Mutating a minibinder against a Rhynchospora pectinesterase inhibitor domain-containing protein

The starting design is a 65-residue helical minibinder that lays its third helix against the target, a pectinesterase inhibitor domain-containing protein from Rhynchospora, while its second helix reaches a neighbouring loop. All structures and binding effects here come from computational prediction, not laboratory measurement.

Target: MGSLRPLLYYVILLSYHPFSSFAVASNVDKVCQNMKSGHVTRKDCYSVINTDPRSHSADLHGIAIISADIAIKTATSLIPDVNKFFKASSDPNHQKARQKCLQACTDVIPKLNGAAESIKSKNYVQARNVFVEAFIVPKMCFDPTENYPPLWALIERFTTVVYVAIEVSDLVHG

Starting binder: MSVEEIIEEKVEKVKKKKKLTFKDIKKAVEEIKELLKKNGYKNKLDIDVIVFSVWLILMRAMAEG

Backbone model:
């Protein structure tokens, strides 16, 4: 009784796999399905990379370039978004944090451009190290031990994008 | 149990709180920071990356609850 069911199950699995086994996994799938456990989900990974339509036909090197481009774009847009947040605040402590935050966001952009150039030269380790530094830049916008929750949505988007860039750089480097 | 496993277990326990608050998150983050220091983490960047990642995870959990 029980010995026949494993054989039947095996045959059924073989019958159902041939068609789906020939589907070609995209390079976006290779990146996002290998996303390590952390604050960035596989769904987040797809939502980041898929914003650039070039990703649909890119090789892994191309996806690394795309991830850097998205990180640069996101960091650039963070400056006016941060200004809007602090402009709406009357808290004097927020004004002190504003200067540190804006300086950090401004300073990281040329570094991210350098990381993109490193990727083009296939120096993925150097690019990764820059992305790790960029990952903690939003810390300059607030102290996590103080209550600045209205910045959260802005920060989460940036950290998500940079985390993807870190993981792609690791994956492509191999 | 590795330090990483202890941190993951602590994060999961905090996420399960019925009414997760900012104060709960602040406390958990400080405890994890001290745990890292006790277990030989000396590099400020490494500590900051882990602590900030925990902060991001818990803030998302609070927003979704």
């Amino acid at each position: 009784m029980g010995s026949l069911r494993p054989l039947l199950y095996y045959v059924i699995l073989l019958s159902y796999h041939p068609f789906s086994s020939f589907a070609v996994a995209s390079n976006v799938d290779k990146v996002c399905q290998n996303m390590k456990s952390g604050h960035v989900t596989r769904k987040d990974c797809y939502s980041v990379i898929n914003t650039d339509p070039r990703s649909h036909s890119a090789d892994l090197h191309g996806i690394a370039i795309i991830s850097a481009d998205i990180a640069i774009k996101t960091a650039t847009s963070l400056i006016p978004d941060v200004n809007k947040f602090f402009k709406a605040s009357s808290d004097p402590n927020h004004q002190k944090a504003r200067q540190k935050c804006l300086q950090a966001c401004t300073d990281v952009i040329p570094k991210l451009n350098g990381a993109a150039e490193s990727i083009k030269s296939k120096n993925y380790v150097q690019a990764r190290n820059v992305f790790v530094e960029a990952f903690i830049v939003p810390k300059m916008c607030f102290d996590p031990t103080e209550n600045y929750p209205p910045l959260w949505a802005l920060i989460e988007r940036f950290t998500t994008v940079v985390y993807v860039a870190i993981e792609v750089s690791d994956l492509v480097h191999g | 149990m590795s330090v990483e496993e202890i941190i993951e277990e602590k994060v999961e326990k905090v996420k399960k709180k019925k009414k997760l608050t900012f104060k709960d998150i602040k406390k958990a983050v400080e405890e994890i920071k001290e745990l890292l220091k006790k277990n030989g983490y000396k590099n400020k960047l490494d500590i900051d990356v882990i602590v900030f990642s925990v902060w991001l995870i818990l803030m998302r959990a609070m927003a979704e609850g």

On binder helix 3, L45, V49, F52 and L56 cover a largely hydrophobic patch around target F135. Salt bridges flank it, from binder D48 to target K139 and from binder R60 to target D44 and E156. Mutations are always in the binder, and each step is made on and compared with the reference, the best design so far.

Step 1 combines L45K, V49I, F52V and I57M. L45 touches target V132 and I136, V49 meets F135, F52 spans F135, I136, P138, F142 and T159, and I57 rests on G38 and H39. The change seems to do nothing to predicted binding, so the reference stays. V52 keeps only target F135, while I49 adds V132 and binder S53 picks up H39, so gains may offset losses.

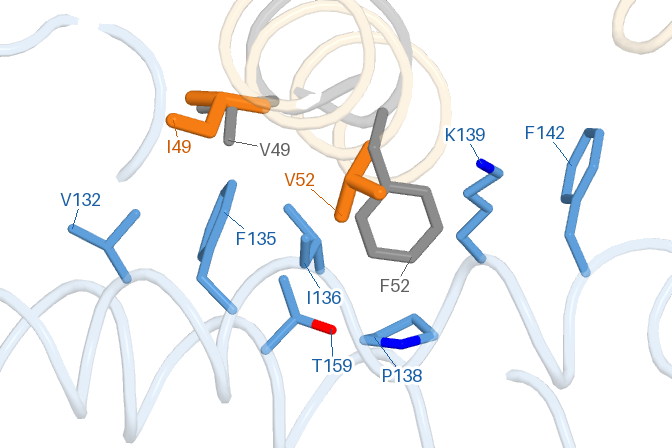
F52V and V49I, with old side chains gray, new ones orange, and target residues including V132, F135 and I136 blue. Throughout, dashed lines are the polar contacts of just the one model drawn; the discussion ignores those that don't recur across predictions.

Step 2 makes F22T, D48E, F52Y and I57A, changing the helix 2 contact with target E146 and N147, the K139 salt bridge and two hydrophobic contacts. Flagging this set as probably looser than the reference. The model cannot place the variant reliably, and no single mutation can be blamed.

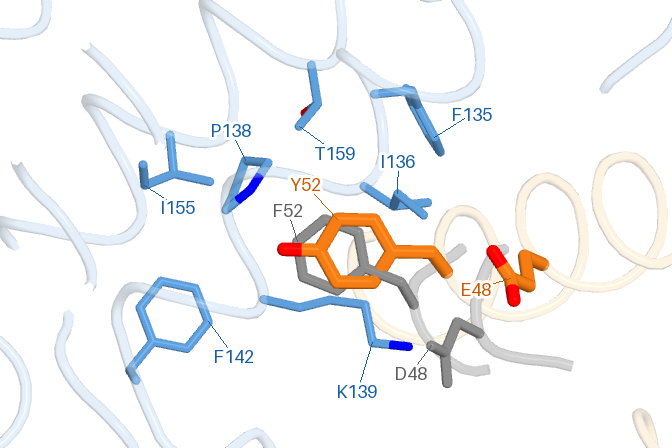
F52Y and D48E near target F135, I136 and K139.

Step 3 is F52D alone, replacing the ring beside target F135, I136 and P138. Predicted affinity goes down sharply, with no dependable binding mode. Since valine passes here in step 1, the likely problem is burying a charge, more than losing the ring.

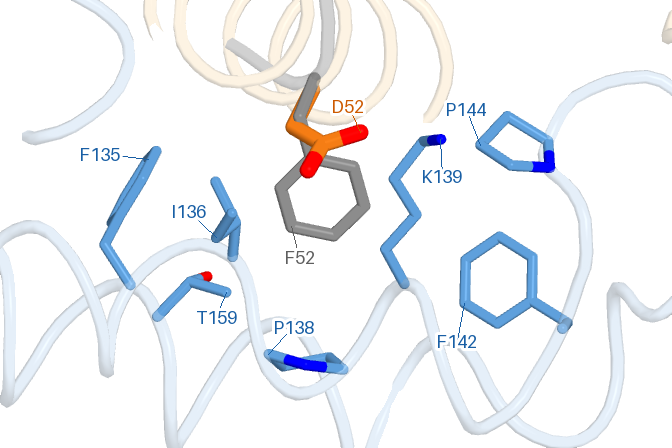
F52D, laid onto the earlier pose, near target F135, I136 and P138.

Step 4 is F22Y, at the ring lying against target E146 and N147. With it installed, the design is predicted to be an equivalent binder, and the reference stays. Tyrosine keeps both contacts, so its hydroxyl apparently adds little.

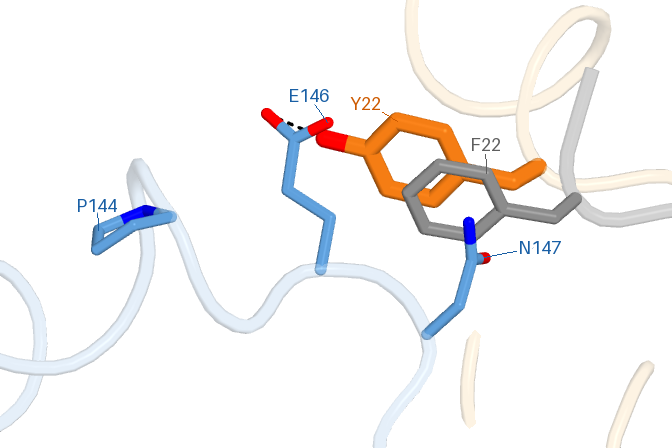
F22Y beside target P144, E146 and N147.

Step 5 is R60N, at the arginine bridging target D44 and E156. As long as it is included, the binder is expected to underperform the reference badly. Its placement becomes uncertain, plausibly because a short, neutral amide cannot pair with two acids.

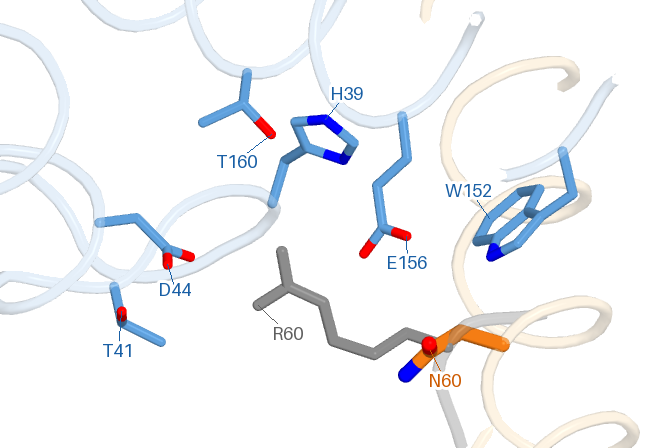
R60N near target H39, D44 and E156.

Step 6 combines K44W, D48I and R60K. Binder K44 has no stable partner, while D48 and R60 supply the salt bridges. Predicted binding worsens greatly, and no trustworthy complex emerges. Lysine keeps the charge at 60, but its effect cannot be separated from the other two.

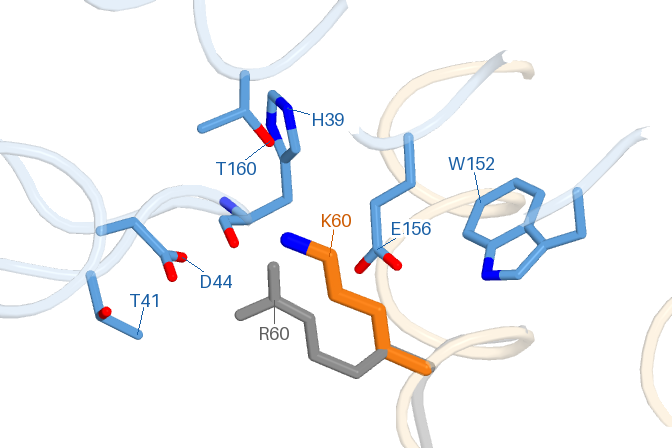
R60K, laid onto the earlier pose, near target D44 and E156.

Step 7 is V49F, where valine touches only target F135. The change seems to help predicted binding, and this becomes the reference. F49 reaches target V132, Y163 and I166 as well as F135, so the larger ring probably fills hydrophobic space that valine leaves open.

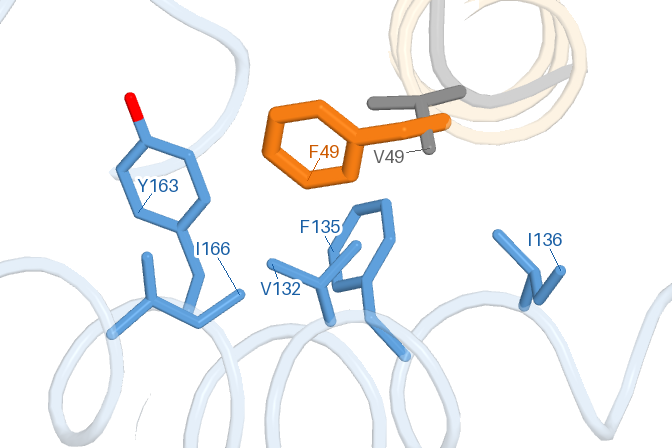
V49F among target V132, F135, Y163 and I166.

Step 8 is D48P, at the aspartate that leans on target I136 and pairs with K139. Flagging D48P as probably much looser than the reference. Proline still touches I136 but loses the salt bridge, and with no backbone NH it may also disturb helix 3.

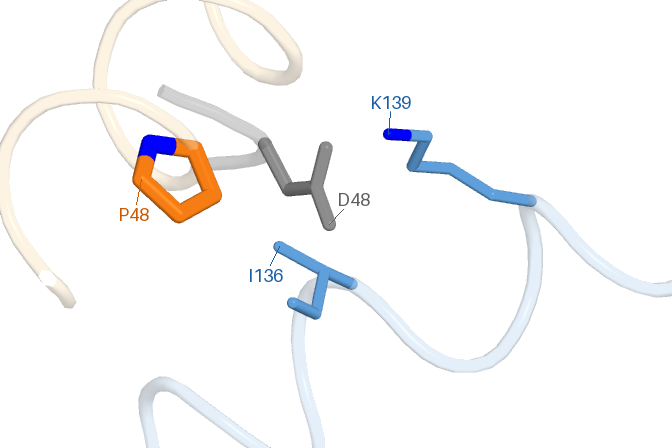
D48P beside target I136 and K139.

Step 9 is F49N, replacing the ring now seated among target V132, F135, Y163 and I166. Predicted affinity drops steeply, and the docking is unreliable. A small polar amide presumably suits this hydrophobic spot poorly.

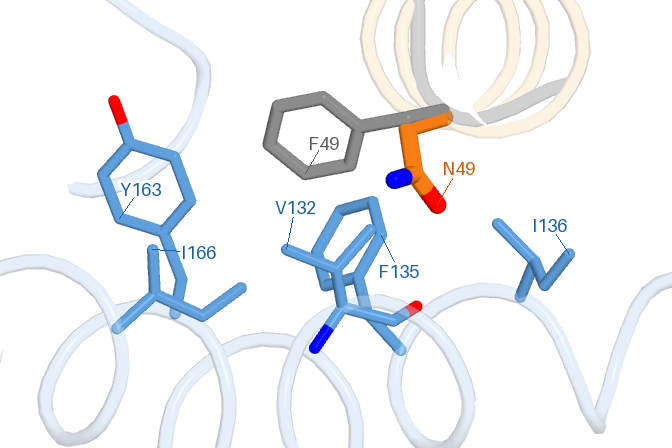
F49N, laid onto the earlier pose, near target F135, Y163 and I166.

Step 10 makes K18E, K26F, W55F and A63H. In the reference only W55 has steady partners, target F142 and W152. With these installed, the design is predicted to be a superior binder, and all four carry forward. F26 covers target F142, D143 and P144, H63 meets W152, and F55 keeps F142, while binder E18 makes no lasting contact. The added ring packing is a plausible cause, though no mutation is tested alone.

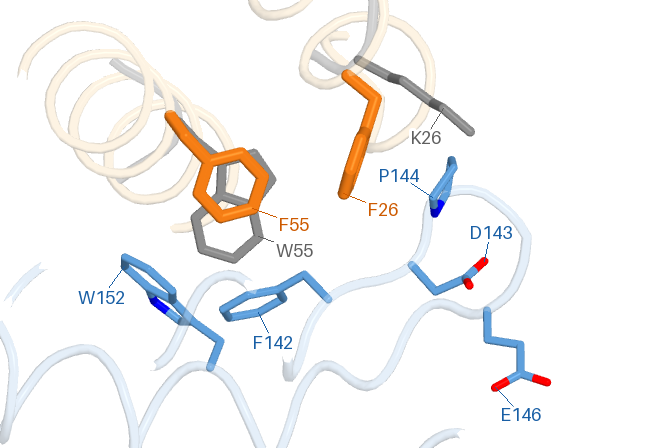
W55F and K26F near target F142, D143, P144 and W152.

Step 11 combines F26M, F55A, L56E and R60W. Both phenylalanines touch target F142, L56 sits among H39, F135, W152 and T159, and R60 now hydrogen-bonds to the H39 backbone besides holding its salt bridges. With these included, the binder is expected to fall far short of the reference. No convincing pose remains; a buried glutamate and the lost arginine are both suspects.

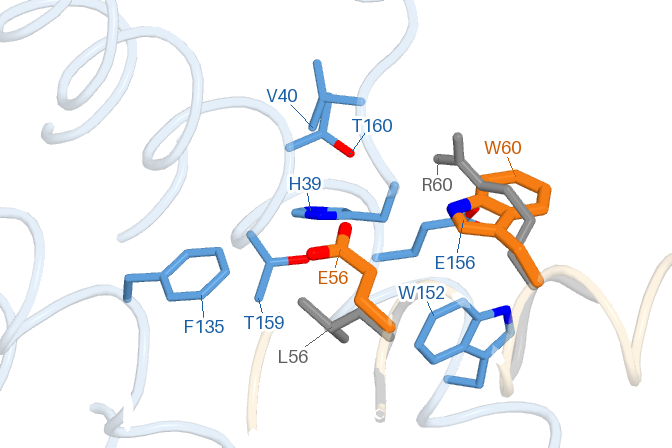
L56E and R60W, laid onto the earlier pose, near target H39, W152 and E156.

Step 12 makes F22T, M59L and R60T. Here F22 touches target F142 and N147, M59 rests on W152, and R60 holds the two acids. Modelled binding worsens severely, leaving the placement unclear. Given step 5, losing arginine could be enough.

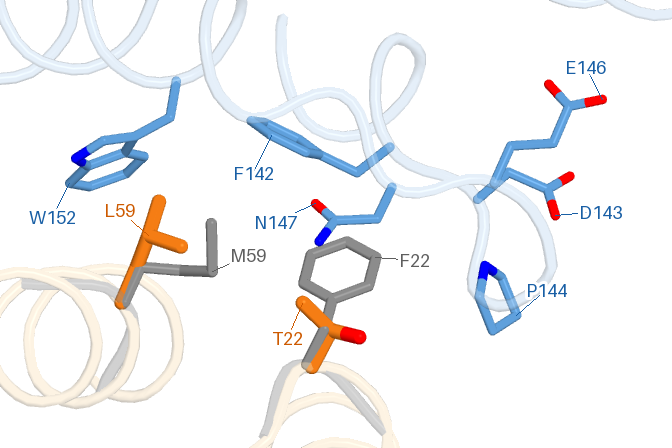
F22T and M59L, laid onto the earlier pose, near target F142, N147 and W152.

Step 13 combines F22Y, F49Q and R60F, at the contacts with the target's N147 loop, F135 patch and acid pair. The change seems to hurt predicted binding a great deal, and the model settles on no arrangement. F22Y is neutral earlier, which points toward the other two.

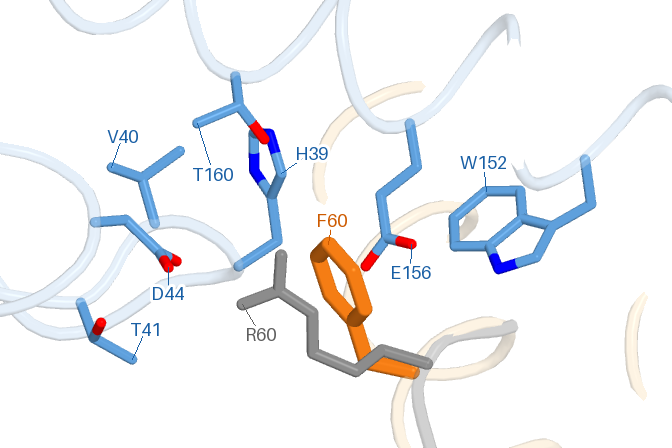
R60F, laid onto the earlier pose, near target H39, D44 and E156.

Step 14 makes F26M, F49K, R60K and H63F, whose old side chains touch the target's P144 loop, F135 patch, acid pair and W152 respectively. Flagging this set as probably far looser than the reference. The geometry is too uncertain to read, but lysine in the hydrophobic site at 49 is a likely cost.

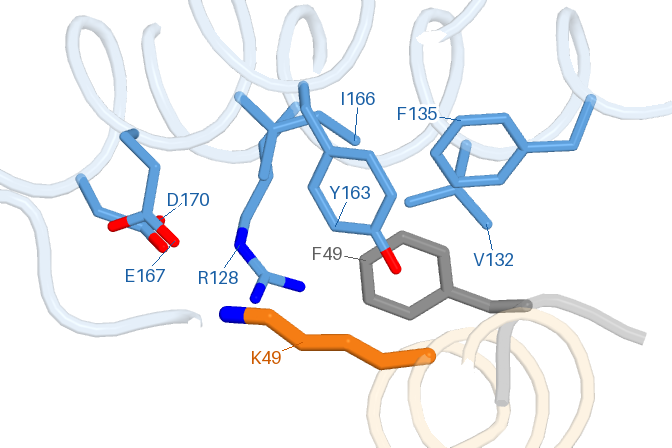
F49K near target V132, F135, Y163 and I166.

Step 15 combines I6K, S53T and I57K. I6, in helix 1, has no regular target contact, S53 grazes target F135, and I57 lies on G38 and H39. Predicted affinity goes up, making this the reference. T53 now touches target G38, K57 keeps both of isoleucine's partners, and K6 stays out of the interface. These small contact changes do not clearly explain the gain.

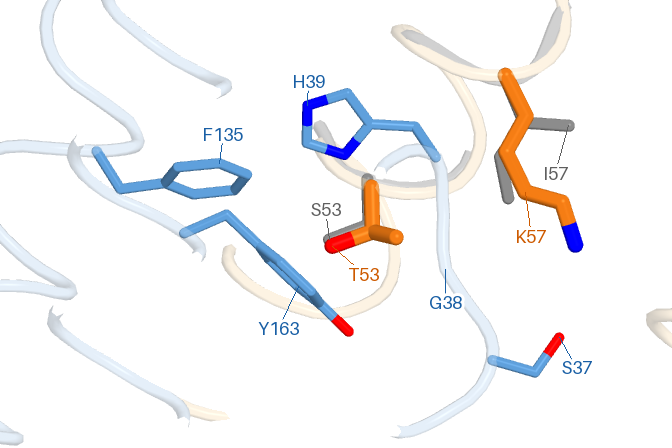
I57K and S53T near target G38, H39 and F135.

Step 16 makes F22N, F26V, T53S and R60Y. The two rings cover the target loop from F142 to N147, T53 meets G38, and R60 holds H39, D44 and E156. With these installed, the design is predicted to be a far inferior binder. It has no well-defined position, consistent with weakening the loop packing and salt bridges together.

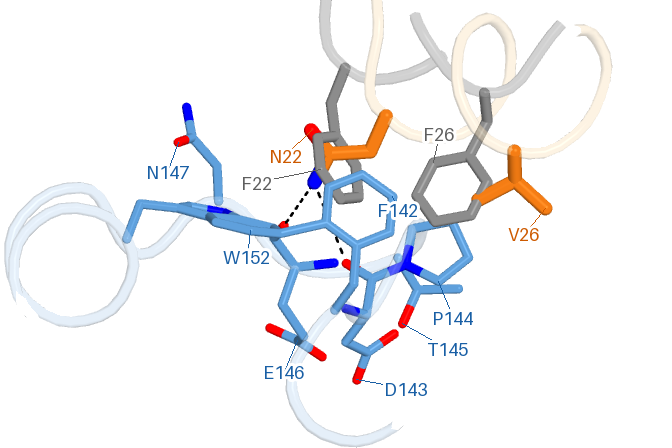
F22N and F26V along target F142, P144, E146 and N147.

Step 17 is V54A, at a helix 3 residue with no persistent target contact. As long as it is included, the binder is expected to trail the reference by a wide margin. A54 makes no contact either, yet binder D48 loses target I136 and K139, and binder F52 and T53 gain backbone hydrogen bonds to Y163. Valine may support the binder's own packing and so set how the helix sits.

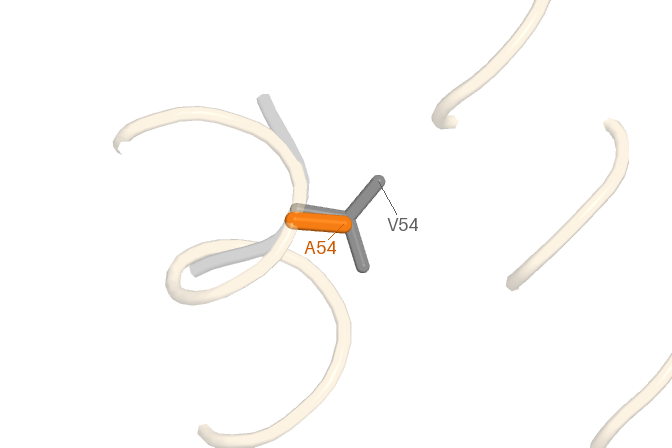
V54A, with no target residue close enough to draw.

Step 18 is L45Q, where leucine lies against target N129, V132 and E133. Predicted binding worsens greatly. Q45 keeps only N129, and binder D48 again loses I136 and K139, although binder F49 and T53 pick up contacts. Leucine probably helps seat this end of the helix. L45K passes in step 1, but in a different background with three other mutations, so the need may depend on context.

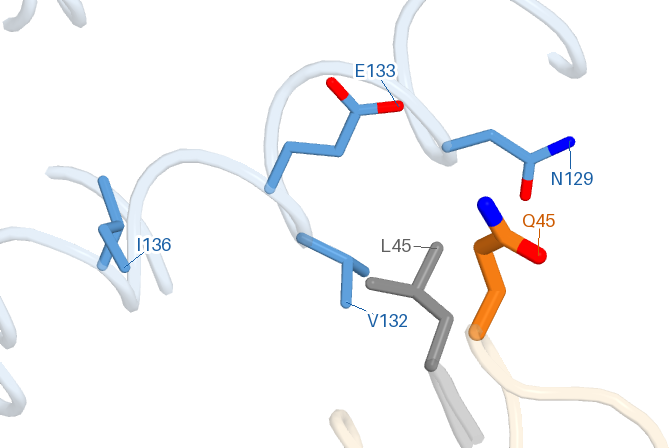
L45Q near target N129, V132, E133 and I136.

The best design overall comes from step 15 and is predicted to bind far better than the start. It carries I6K, K18E, K26F, V49F, S53T, W55F, I57K and A63H.

Final binder: MSVEEKIEEKVEKVKKKEKLTFKDIFKAVEEIKELLKKNGYKNKLDIDFIVFTVFLKLMRAMHEG

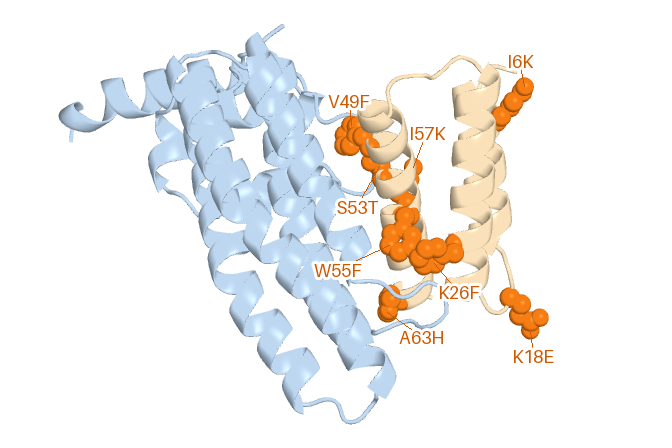
The final complex, with the target pale blue, the binder pale orange and side chains that differ from the start as orange spheres.

The predictions favor a hydrophobic helix face between two charged anchors. On the binder, that means phenylalanine at 49 reaching target Y163 and I166, nonpolar side chains at 52 and 56 over F135, and, in this final setting, leucine at 45. The anchors are D48, facing target K139, and R60, facing target D44 and E156. Every variant lacking that arginine is predicted to bind far worse, although only R60N tests it alone.

The predictions also favor rings at binder 22, 26 and 55 along the target's F142 to N147 loop, with M59 and H63 against W152, though that evidence comes mostly from grouped mutations. They argue against charged or polar side chains in the hydrophobic centre, proline at 48, and trimming V54, which matters without steadily touching the target.